Side-chain changes in a minibinder for peptide deformylase

The starting design is a three-helix, 77-residue minibinder modelled against peptide deformylase from Chlamydiota.

Starting design: MEIKITEKQKKKIEELLEEMKKLKEKYPEKLSDLAEHLEETPEVYEKKKKAGEDEPMFIAMILVFKLFYLIQKKLNE

Target: MRRELCYYGNPILRTRCKEITDFESDEVRQLFEDLIDTVNSKPSLGLAAPQIGYAHRAFAITYTELDDEGYPIVTEHPKIYANPKITILDDTLWTHNEGCLSLPHLLVDVDRPWKIRIEAQDIHGQVFTEEHQGWMARPLLHENDHLNGVLTIDRIPKKERREVEPELKRIKKKYSS

This is the structural model for those sequences.
């Protein structure tokens, strides 16, 4: 089911999510369906469980391949990462702007490590391992932060954090419910 | 590692953005749940284009194509 987003100010975005232990439970199966349906309804590279009201350690990533003309092939088959564990393989920091569905209209420059290994479970609880660098690593790091109650605004300098406070207050006012 | 975006790809992004603007004007009620994304996406693209960095432009292309897909899906319901 397509879910309404949780926006800045909602306490669930500051929650350390719980590991998933029963992949056959109705709640966990519903979580995976809701992640898939919700991320497929948004122009986003990923979506984490707390952004749709679940305190479980899972997120979805949109994968896109290019056709022979170099254009993205859009599918509705995002990949689920449950219980992810990230190992930094190259800690060289690189800076780029990141947006977040839970922080509408706010782009901030975030430093991320260059290369990672991610170990996670699929929707059946089967373990898999991937290595990613650069642009493919950044969405994984972003969504993993959500599982620890970490937002993009936590990874910017104190001065910049103060500068975005008026916009954060506007988001909280507009989307609080 | 370096990701490049071609002039053909840039032109296609801009074509889709213009087409999405026209579709928003023609079908405002059917596309109402995409309205914020339809307003934001061209602004984000222009900011990244002015910065001149190919990797952000490539990511913007993926998001533009996804947004256009969602529009087509919505209009065909």
């Amino acid at each position: 089911m397509r879910r309404e987003l949780c926006y800045y100010g909602n306490p669930i975005l500051r929650t350390r999510c719980k590991e998933i232990t029963d992949f056959e439970s109705d709640e966990v199966r519903q979580l995976f369906e809701d992640l898939i349906d919700t991320v497929n309804s948004k122009p986003s590279l990923g979506l984490a469980a707390p952004q749709i009201g679940y305190a479980h350690r899972a997120f979805a990533i949109t994968y896109t391949e290019l056709d022979d003309e170099g254009y993205p092939i859009v599918t509705e088959h995002p990949k689920i990462y449950a219980n992810p564990k990230i190992t930094i393989l190259d800690d060289t920091l690189w800076t780029h702007n990141e947006g977040c569905l839970s922080l509408p209209h706010l782009l901030v420059d975030v430093d991320r490590p260059w290369k990672i290994r991610i170990e996670a479970q699929d929707i059946h609880g089967q373990v898999f391992t991937e290595e990613h660098q650069g642009w493919m690593a950044r969405p994984l790091l972003h969504e993993n932060d959500h599982l620890n109650g970490v937002l993009t605004i936590d990874r910017i300098p104190k001065k910049e954090r103060r500068e975005v406070e008026p916009e954060l207050k506007r988001i909280k006012k507009k989307y609080s419910s | 590692m370096e990701i490049k975006i071609t002039e053909k790809q840039k032109k296609k992004i801009e074509e889709l953005l213009e087409e999405m603007k026209k579709l928003k004007e023609k079908y405002p009620e059917k596309l109402s749940d995409l309205a914020e994304h339809l307003e934001e996406t061209p602004e984000v693209y222009e900011k990244k284009k002015k910065a001149g960095e190919d990797e952000p432009m490539f990511i913007a292309m993926i998001l533009v194509f996804k947004l256009f897909y969602l529009i087509q899906k919505k209009l065909n319901e």

Binder helix 1 rests against target Tyr71, and helix 2 runs past target Pro43, His105 and Asn97. Helix 3 covers target Leu45, Pro72 and Trp135, while its Lys66 hydrogen-bonds to the target backbone. All structures and binding effects here are computed, not measured. Each mutant changes the binder and is compared with the reference, the best design so far.

Binder His37, in helix 2, lies against target Pro43. What does His37Asp do?

Result: It is predicted to be helpful and joins the reference. Asp37 keeps the proline contact and adds a salt bridge to target Lys42, the likely source of the gain.

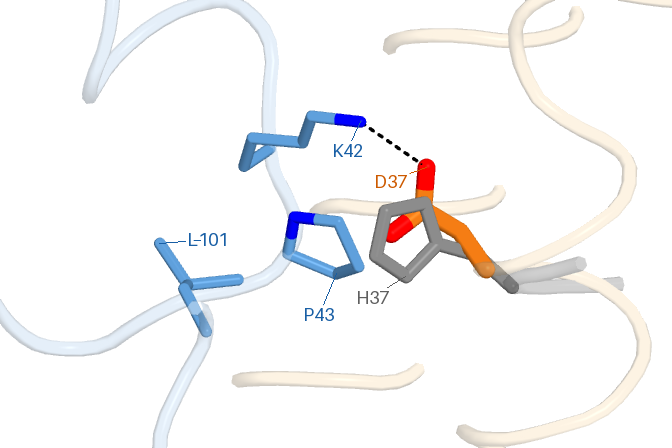
His37Asp near target Lys42 and Pro43, with the old side chain gray, the new one orange and target residues blue. The close-ups each come from a single predicted structure, whose polar contacts are dashed; the text goes by what most predictions agree on, which may be fewer bonds.

Binder Lys12, in helix 1, leans on target Tyr71. How does Lys12Val fare?

Result: It ranks far worse and is dropped. The mutant cannot be placed reliably on the target, so its contacts are unknown. Valine may be too short to reach the ring, and it suits helices poorly.

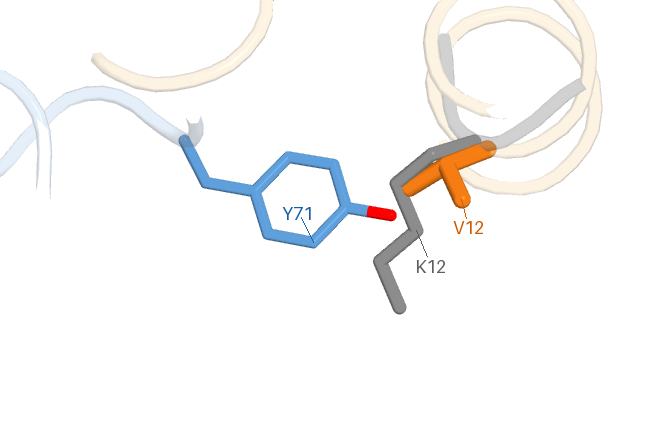
Lys12Val, overlaid on the reference pose, beside target Tyr71.

Binder Ala51 in helix 2 has no stable partner, while Lys73 in helix 3 pairs with target Glu76. What follows from Ala51Thr + Lys73Arg?

Result: The pair is predicted to be harmless, and the reference stands. Thr51 only grazes target His96 and Asn97, and Arg73 preserves the salt bridge, which probably explains the tie.

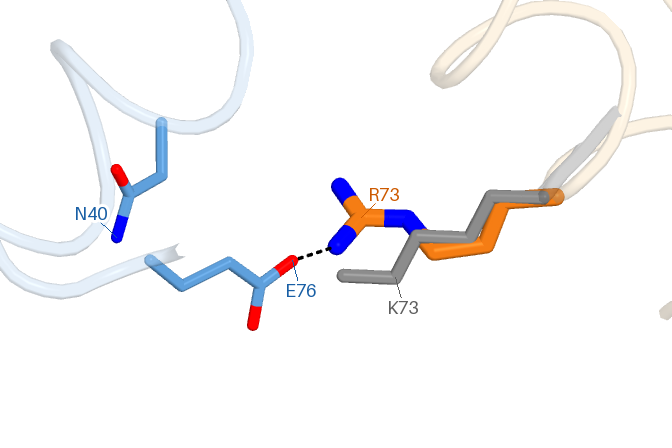
Lys73Arg with target Asn40 and Glu76.

In helix 3, binder Leu63 contacts target Ser44 and Leu45. How does Leu63Val compare?

Result: It is a poorer predicted binder, so leucine stays. Val63 touches target Pro43 and Leu45 but leaves Ser44, suggesting that the longer side chain fits this loop better.

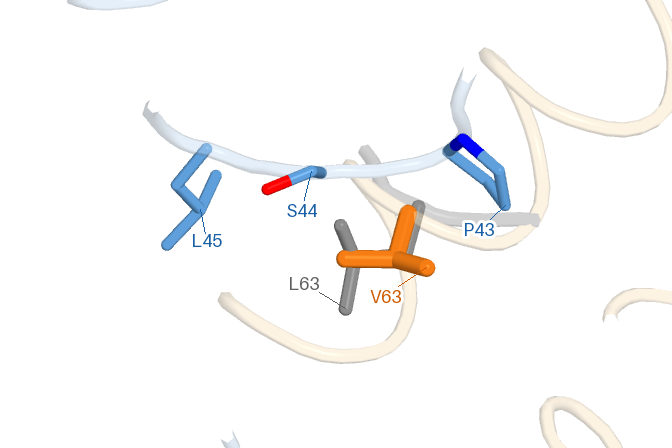
Leu63Val among target Pro43, Ser44 and Leu45.

Binder Pro56, early in helix 3, sits against target His96. What happens with Pro56Asp?

Result: The mutant outperforms the reference in silico and replaces it. Asp56 hydrogen-bonds to target His96 and Asn97, as proline's side chain cannot. This apparently outweighs the bond lost between binder Lys48 and target His96.

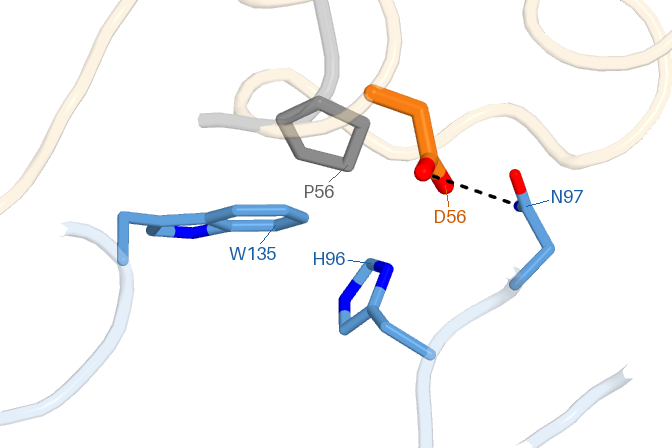
Pro56Asp with target His96, Asn97 and Trp135.

Binder Lys8 brushes target Tyr71, Lys47 touches target Leu107 and bonds to the His105 backbone, and binder Leu70 covers target Ser41 and Lys42. What of Lys8Ala + Lys47His + Leu70Ile, one change per helix?

Result: The trio ranks better and is kept. Ala8 and Ile70 retain their partners, while His47 gives up the backbone bond and lies against target Asn97 and Leu107. That fit may help, but no change is isolated.

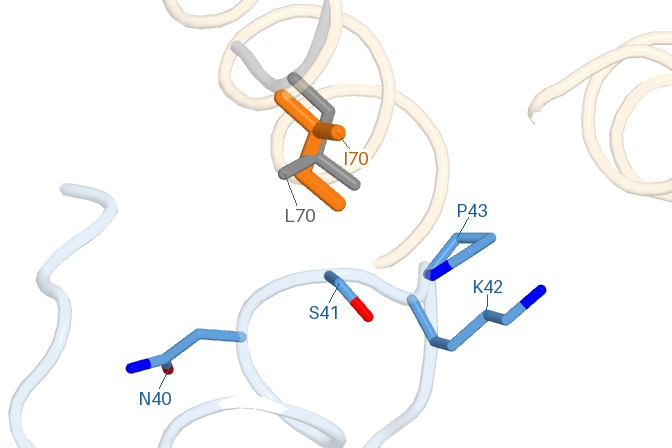
Leu70Ile beside target Ser41 and Lys42.

Binder Phe65, in helix 3, rests on target Tyr71 and Pro72. Does Phe65Tyr matter?

Result: It ranks about the same and is not adopted. Tyr65 meets the same residues, so its hydroxyl seems to add little.

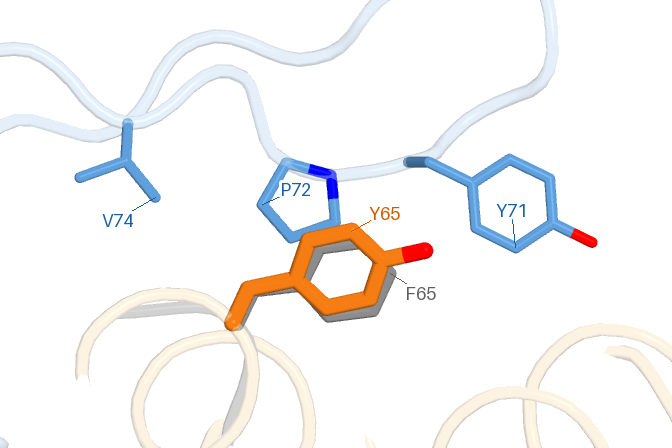
Phe65Tyr with target Tyr71, Pro72 and Val74.

In helix 1, binder Ala8 hardly reaches target Tyr71. What does Ala8Met do?

Result: The change is predicted to be harmless, and alanine remains. Methionine also just skims the ring, suggesting a peripheral position.

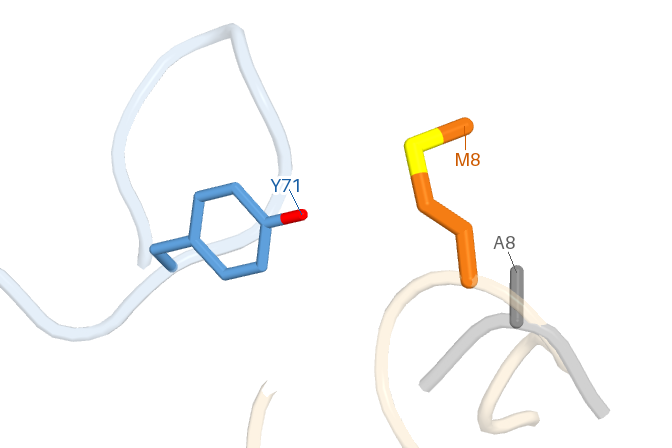
Ala8Met beside target Tyr71.

Binder loop residues Ile3 and Glu53 respectively contact target Trp135 and graze target His96, while binder Lys73 pairs with target Glu76. How does Ile3Met + Glu53Gln + Lys73Leu fare?

Result: It is a far poorer predicted binder and is discarded. Met3 keeps the tryptophan contact, Gln53 brushes target Asn97, and Leu73 cannot form the salt bridge. That loss is a plausible cause, though the changes are not separated and some helix 2 packing also disappears.

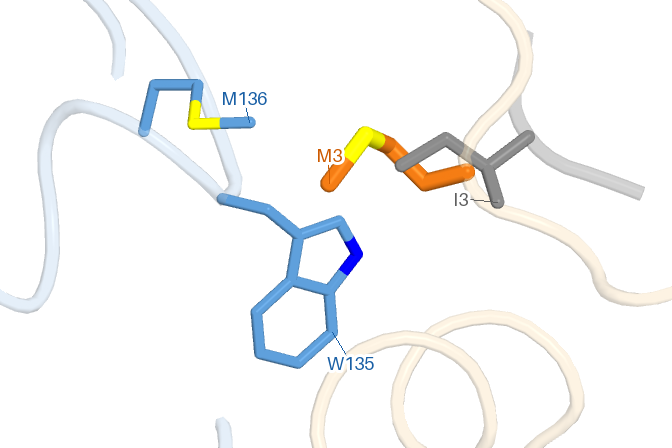
Ile3Met near target Trp135 and Met136.

Binder Asp37 pairs with target Lys42 and touches target Pro43. What is the effect of Asp37Gln?

Result: It is predicted to be harmful, so aspartate stays. Gln37 keeps only the proline contact, like the original histidine, which supports the idea that negative charge matters here.

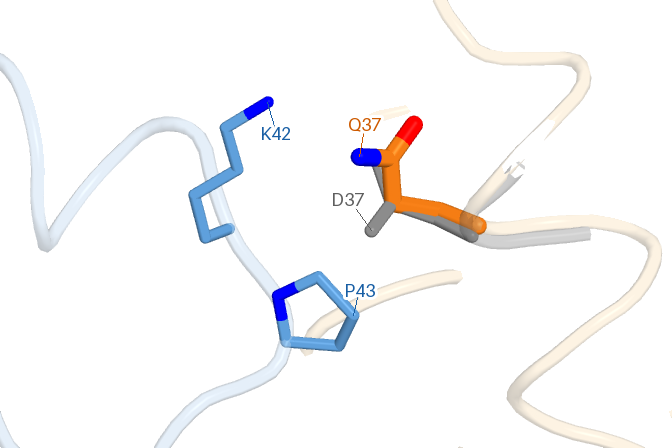
Asp37Gln with target Lys42 and Pro43.

Binder Glu43, in helix 2, hydrogen-bonds to target His105. Where does Glu43Asp rank?

Result: It ranks worse and is set aside. Asp43 has the same charge but scarcely touches the histidine, probably because it is one carbon shorter. Binder Glu36 also loses its bond to that histidine.

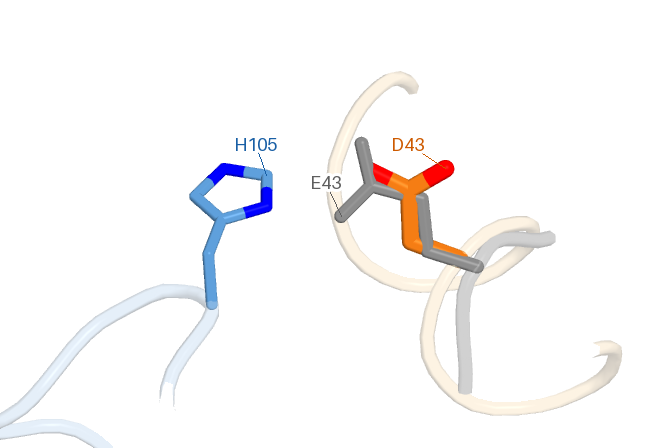
Glu43Asp beside target His105.

In helix 2, binder Glu40 lies on target Pro104 and His105 and bonds to the latter's backbone, while binder Ala51 makes no lasting contact. What does Glu40Ile + Ala51Arg bring?

Result: This better predicted binder becomes the reference. Ile40 keeps the packing without the hydrogen bond, and Arg51 touches target Asn97 and forms a salt bridge with target Asp109. Binder Lys48 also gains a bond to the backbone of target Asn97. Either change, or both, could be responsible.

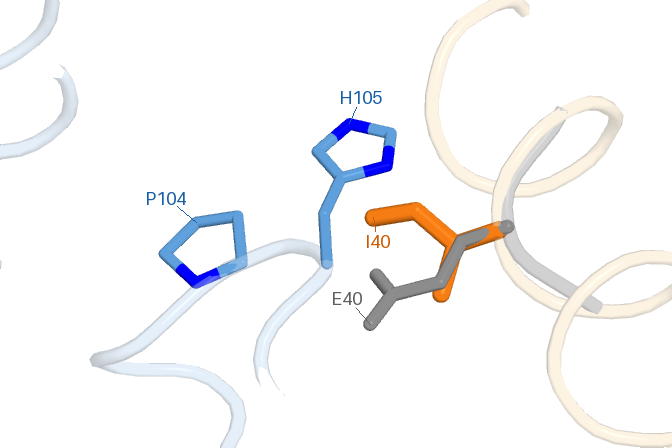
Glu40Ile with target Pro104 and His105.

Also in helix 2, binder Glu36 pairs with target Lys174 and hydrogen-bonds to target Tyr175, while binder Glu39 contacts target His105. How does Glu36Tyr + Glu39Gln compare?

Result: The mutant underperforms in silico and is dropped. Tyr36 shifts to target Pro104 and His105, bonding to the histidine's backbone, and Gln39 makes only a glancing contact. Losing the link to the target's last helix may be the main cost.

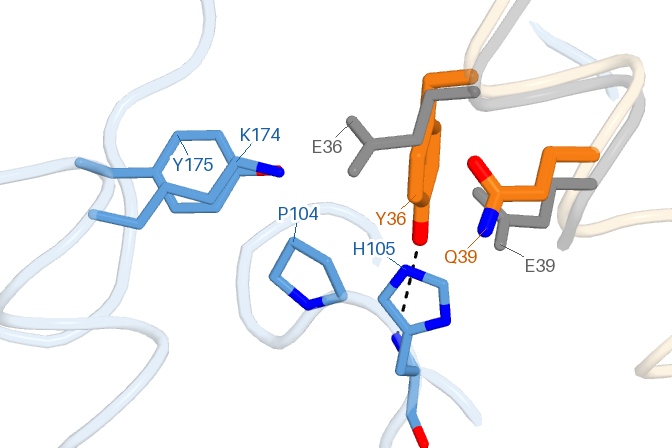
Glu36Tyr + Glu39Gln with target Pro104, His105, Lys174 and Tyr175.

Binder Lys48, in helix 2, hydrogen-bonds to the backbone of target Asn97. What happens with Lys48Val?

Result: It is predicted to be very harmful, and lysine is retained. Val48 has no stable target contact, and the distant salt bridge from binder Asp33 to target Arg2 also goes. A long hydrogen-bond donor here probably helps seat the whole helix.

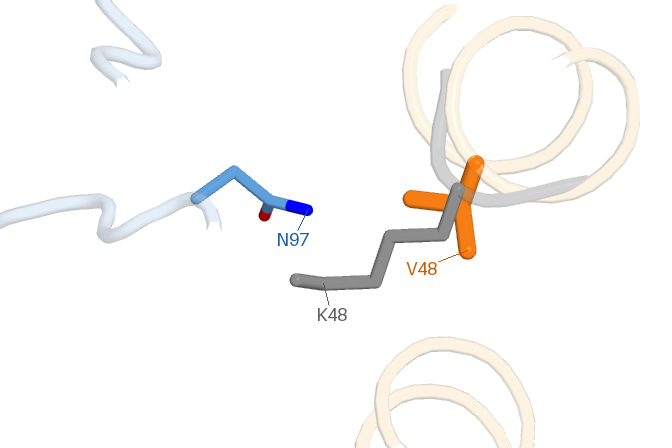
Lys48Val near target Asn97.

The binder's last residue, Glu77, has no regular partner on the target. Does Glu77Gln alter the ranking?

Result: It ranks about level, leaving the reference unchanged. Gln77 is equally unengaged, so this charge seems unimportant.

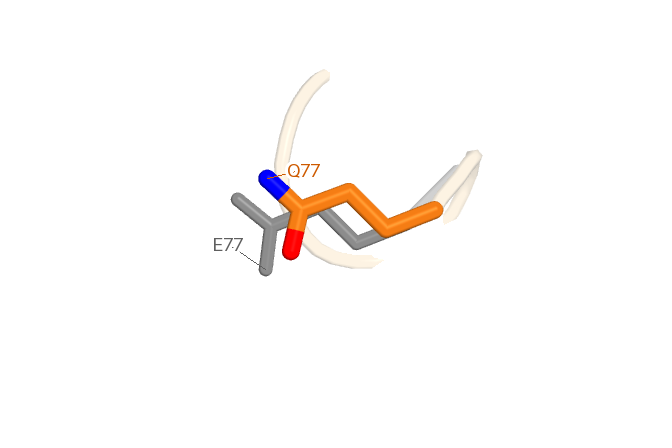
Glu77Gln, with no target residue close enough to draw.

Along helix 2, binder Ser32 has no steady contact, Val44 rests on target Leu107, and Lys48 bonds to target Asn97. What of Ser32Lys + Val44Phe + Lys48Val?

Result: The combination ranks far worse and is not kept. Lys32 and Val48 find no partner, and Phe44 only skims the leucine. Lys48Val caused a large drop alone and could explain this one, leaving the other changes hard to judge.

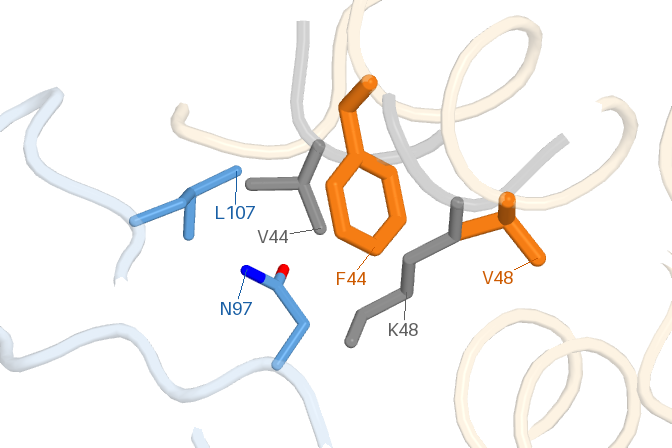
Val44Phe + Lys48Val with target Asn97 and Leu107.

Binder Pro42 in helix 2 lacks a stable contact, loop residue Glu53 grazes target His96, and Ile59 in helix 3 meets target Leu45 and Trp135. How does Pro42Ala + Glu53Asp + Ile59Val fare?

Result: It outperforms the reference in silico and is carried forward. Ala42 remains unengaged, Asp53 still grazes the histidine, and Val59 keeps only the leucine. These contacts do not explain the gain, though removing a proline may steady helix 2.

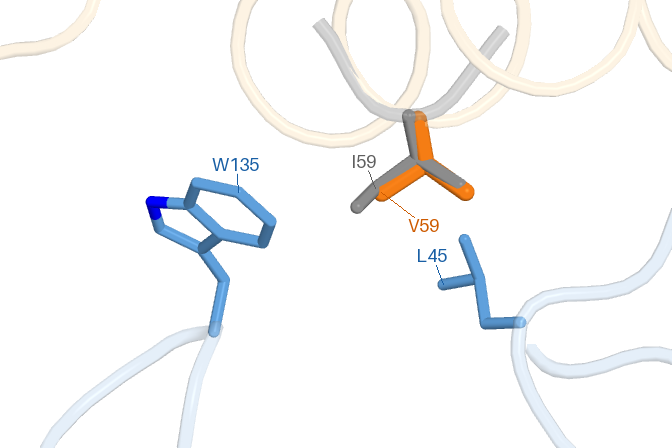
Ile59Val with target Leu45 and Trp135.

Binder Ala8 brushes target Tyr71, Arg51 pairs with target Asp109, and Phe65 covers target Tyr71 and Pro72. What does Ala8Arg + Arg51Leu + Phe65His do?

Result: Together they are predicted to be harmless, and the reference stands. Arg8 hydrogen-bonds to target Tyr71, Leu51 trades the salt bridge for contact with target Asn97, and His65 keeps both partners. The bridge may be dispensable, or the new contacts may offset its loss.

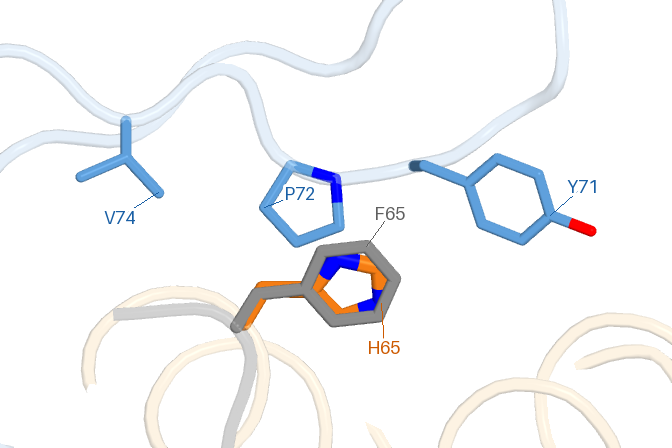
Phe65His with target Tyr71, Pro72 and Val74.

The best design overall is a far better predicted binder than the start. It carries Lys8Ala + His37Asp + Glu40Ile + Pro42Ala + Lys47His + Ala51Arg + Glu53Asp + Pro56Asp + Ile59Val + Leu70Ile, and its interface is modelled with confidence.

Final design: MEIKITEAQKKKIEELLEEMKKLKEKYPEKLSDLAEDLEITAEVYEHKKKRGDDEDMFVAMILVFKLFYIIQKKLNE

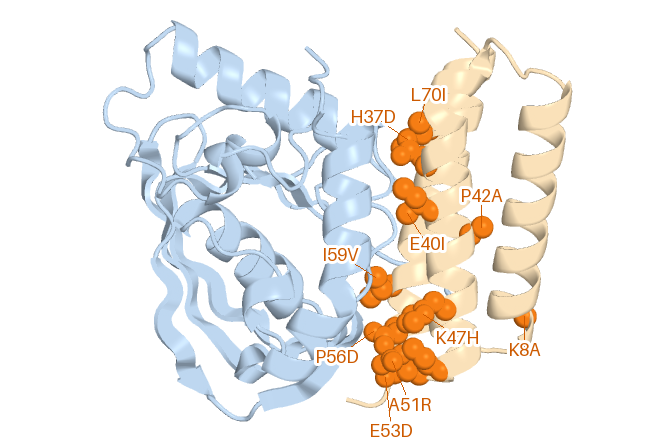
The final complex, with the target pale blue, the binder pale orange and side chains that differ from the start as orange spheres.

Against this target, the predictions favor polar side chains with suitable charge and reach. The clearest cases on the binder are Asp37 for target Lys42, Glu43 for target His105, and Lys48 and Asp56 for the target strand bearing His96 and Asn97. Combined changes suggest, less firmly, keeping binder Glu36 opposite target Lys174 and a positive residue at binder position 73 opposite target Glu76.

For packing, the predictions favor binder Lys12 on target Tyr71 and binder Leu63 on target Ser44 and Leu45. Binder position 65 tolerates several aromatic rings, and Ile40, Ala42 and Arg51 belong to improved combinations without individual proof. Binder Lys66 holds its backbone bonds in both the starting and final designs but is untested, while positions 8 and 77 seem permissive. The main things to avoid are neutralizing the paired charges at binder positions 36, 37 and 73, and shortening the side chains at 12, 43, 48 and 63.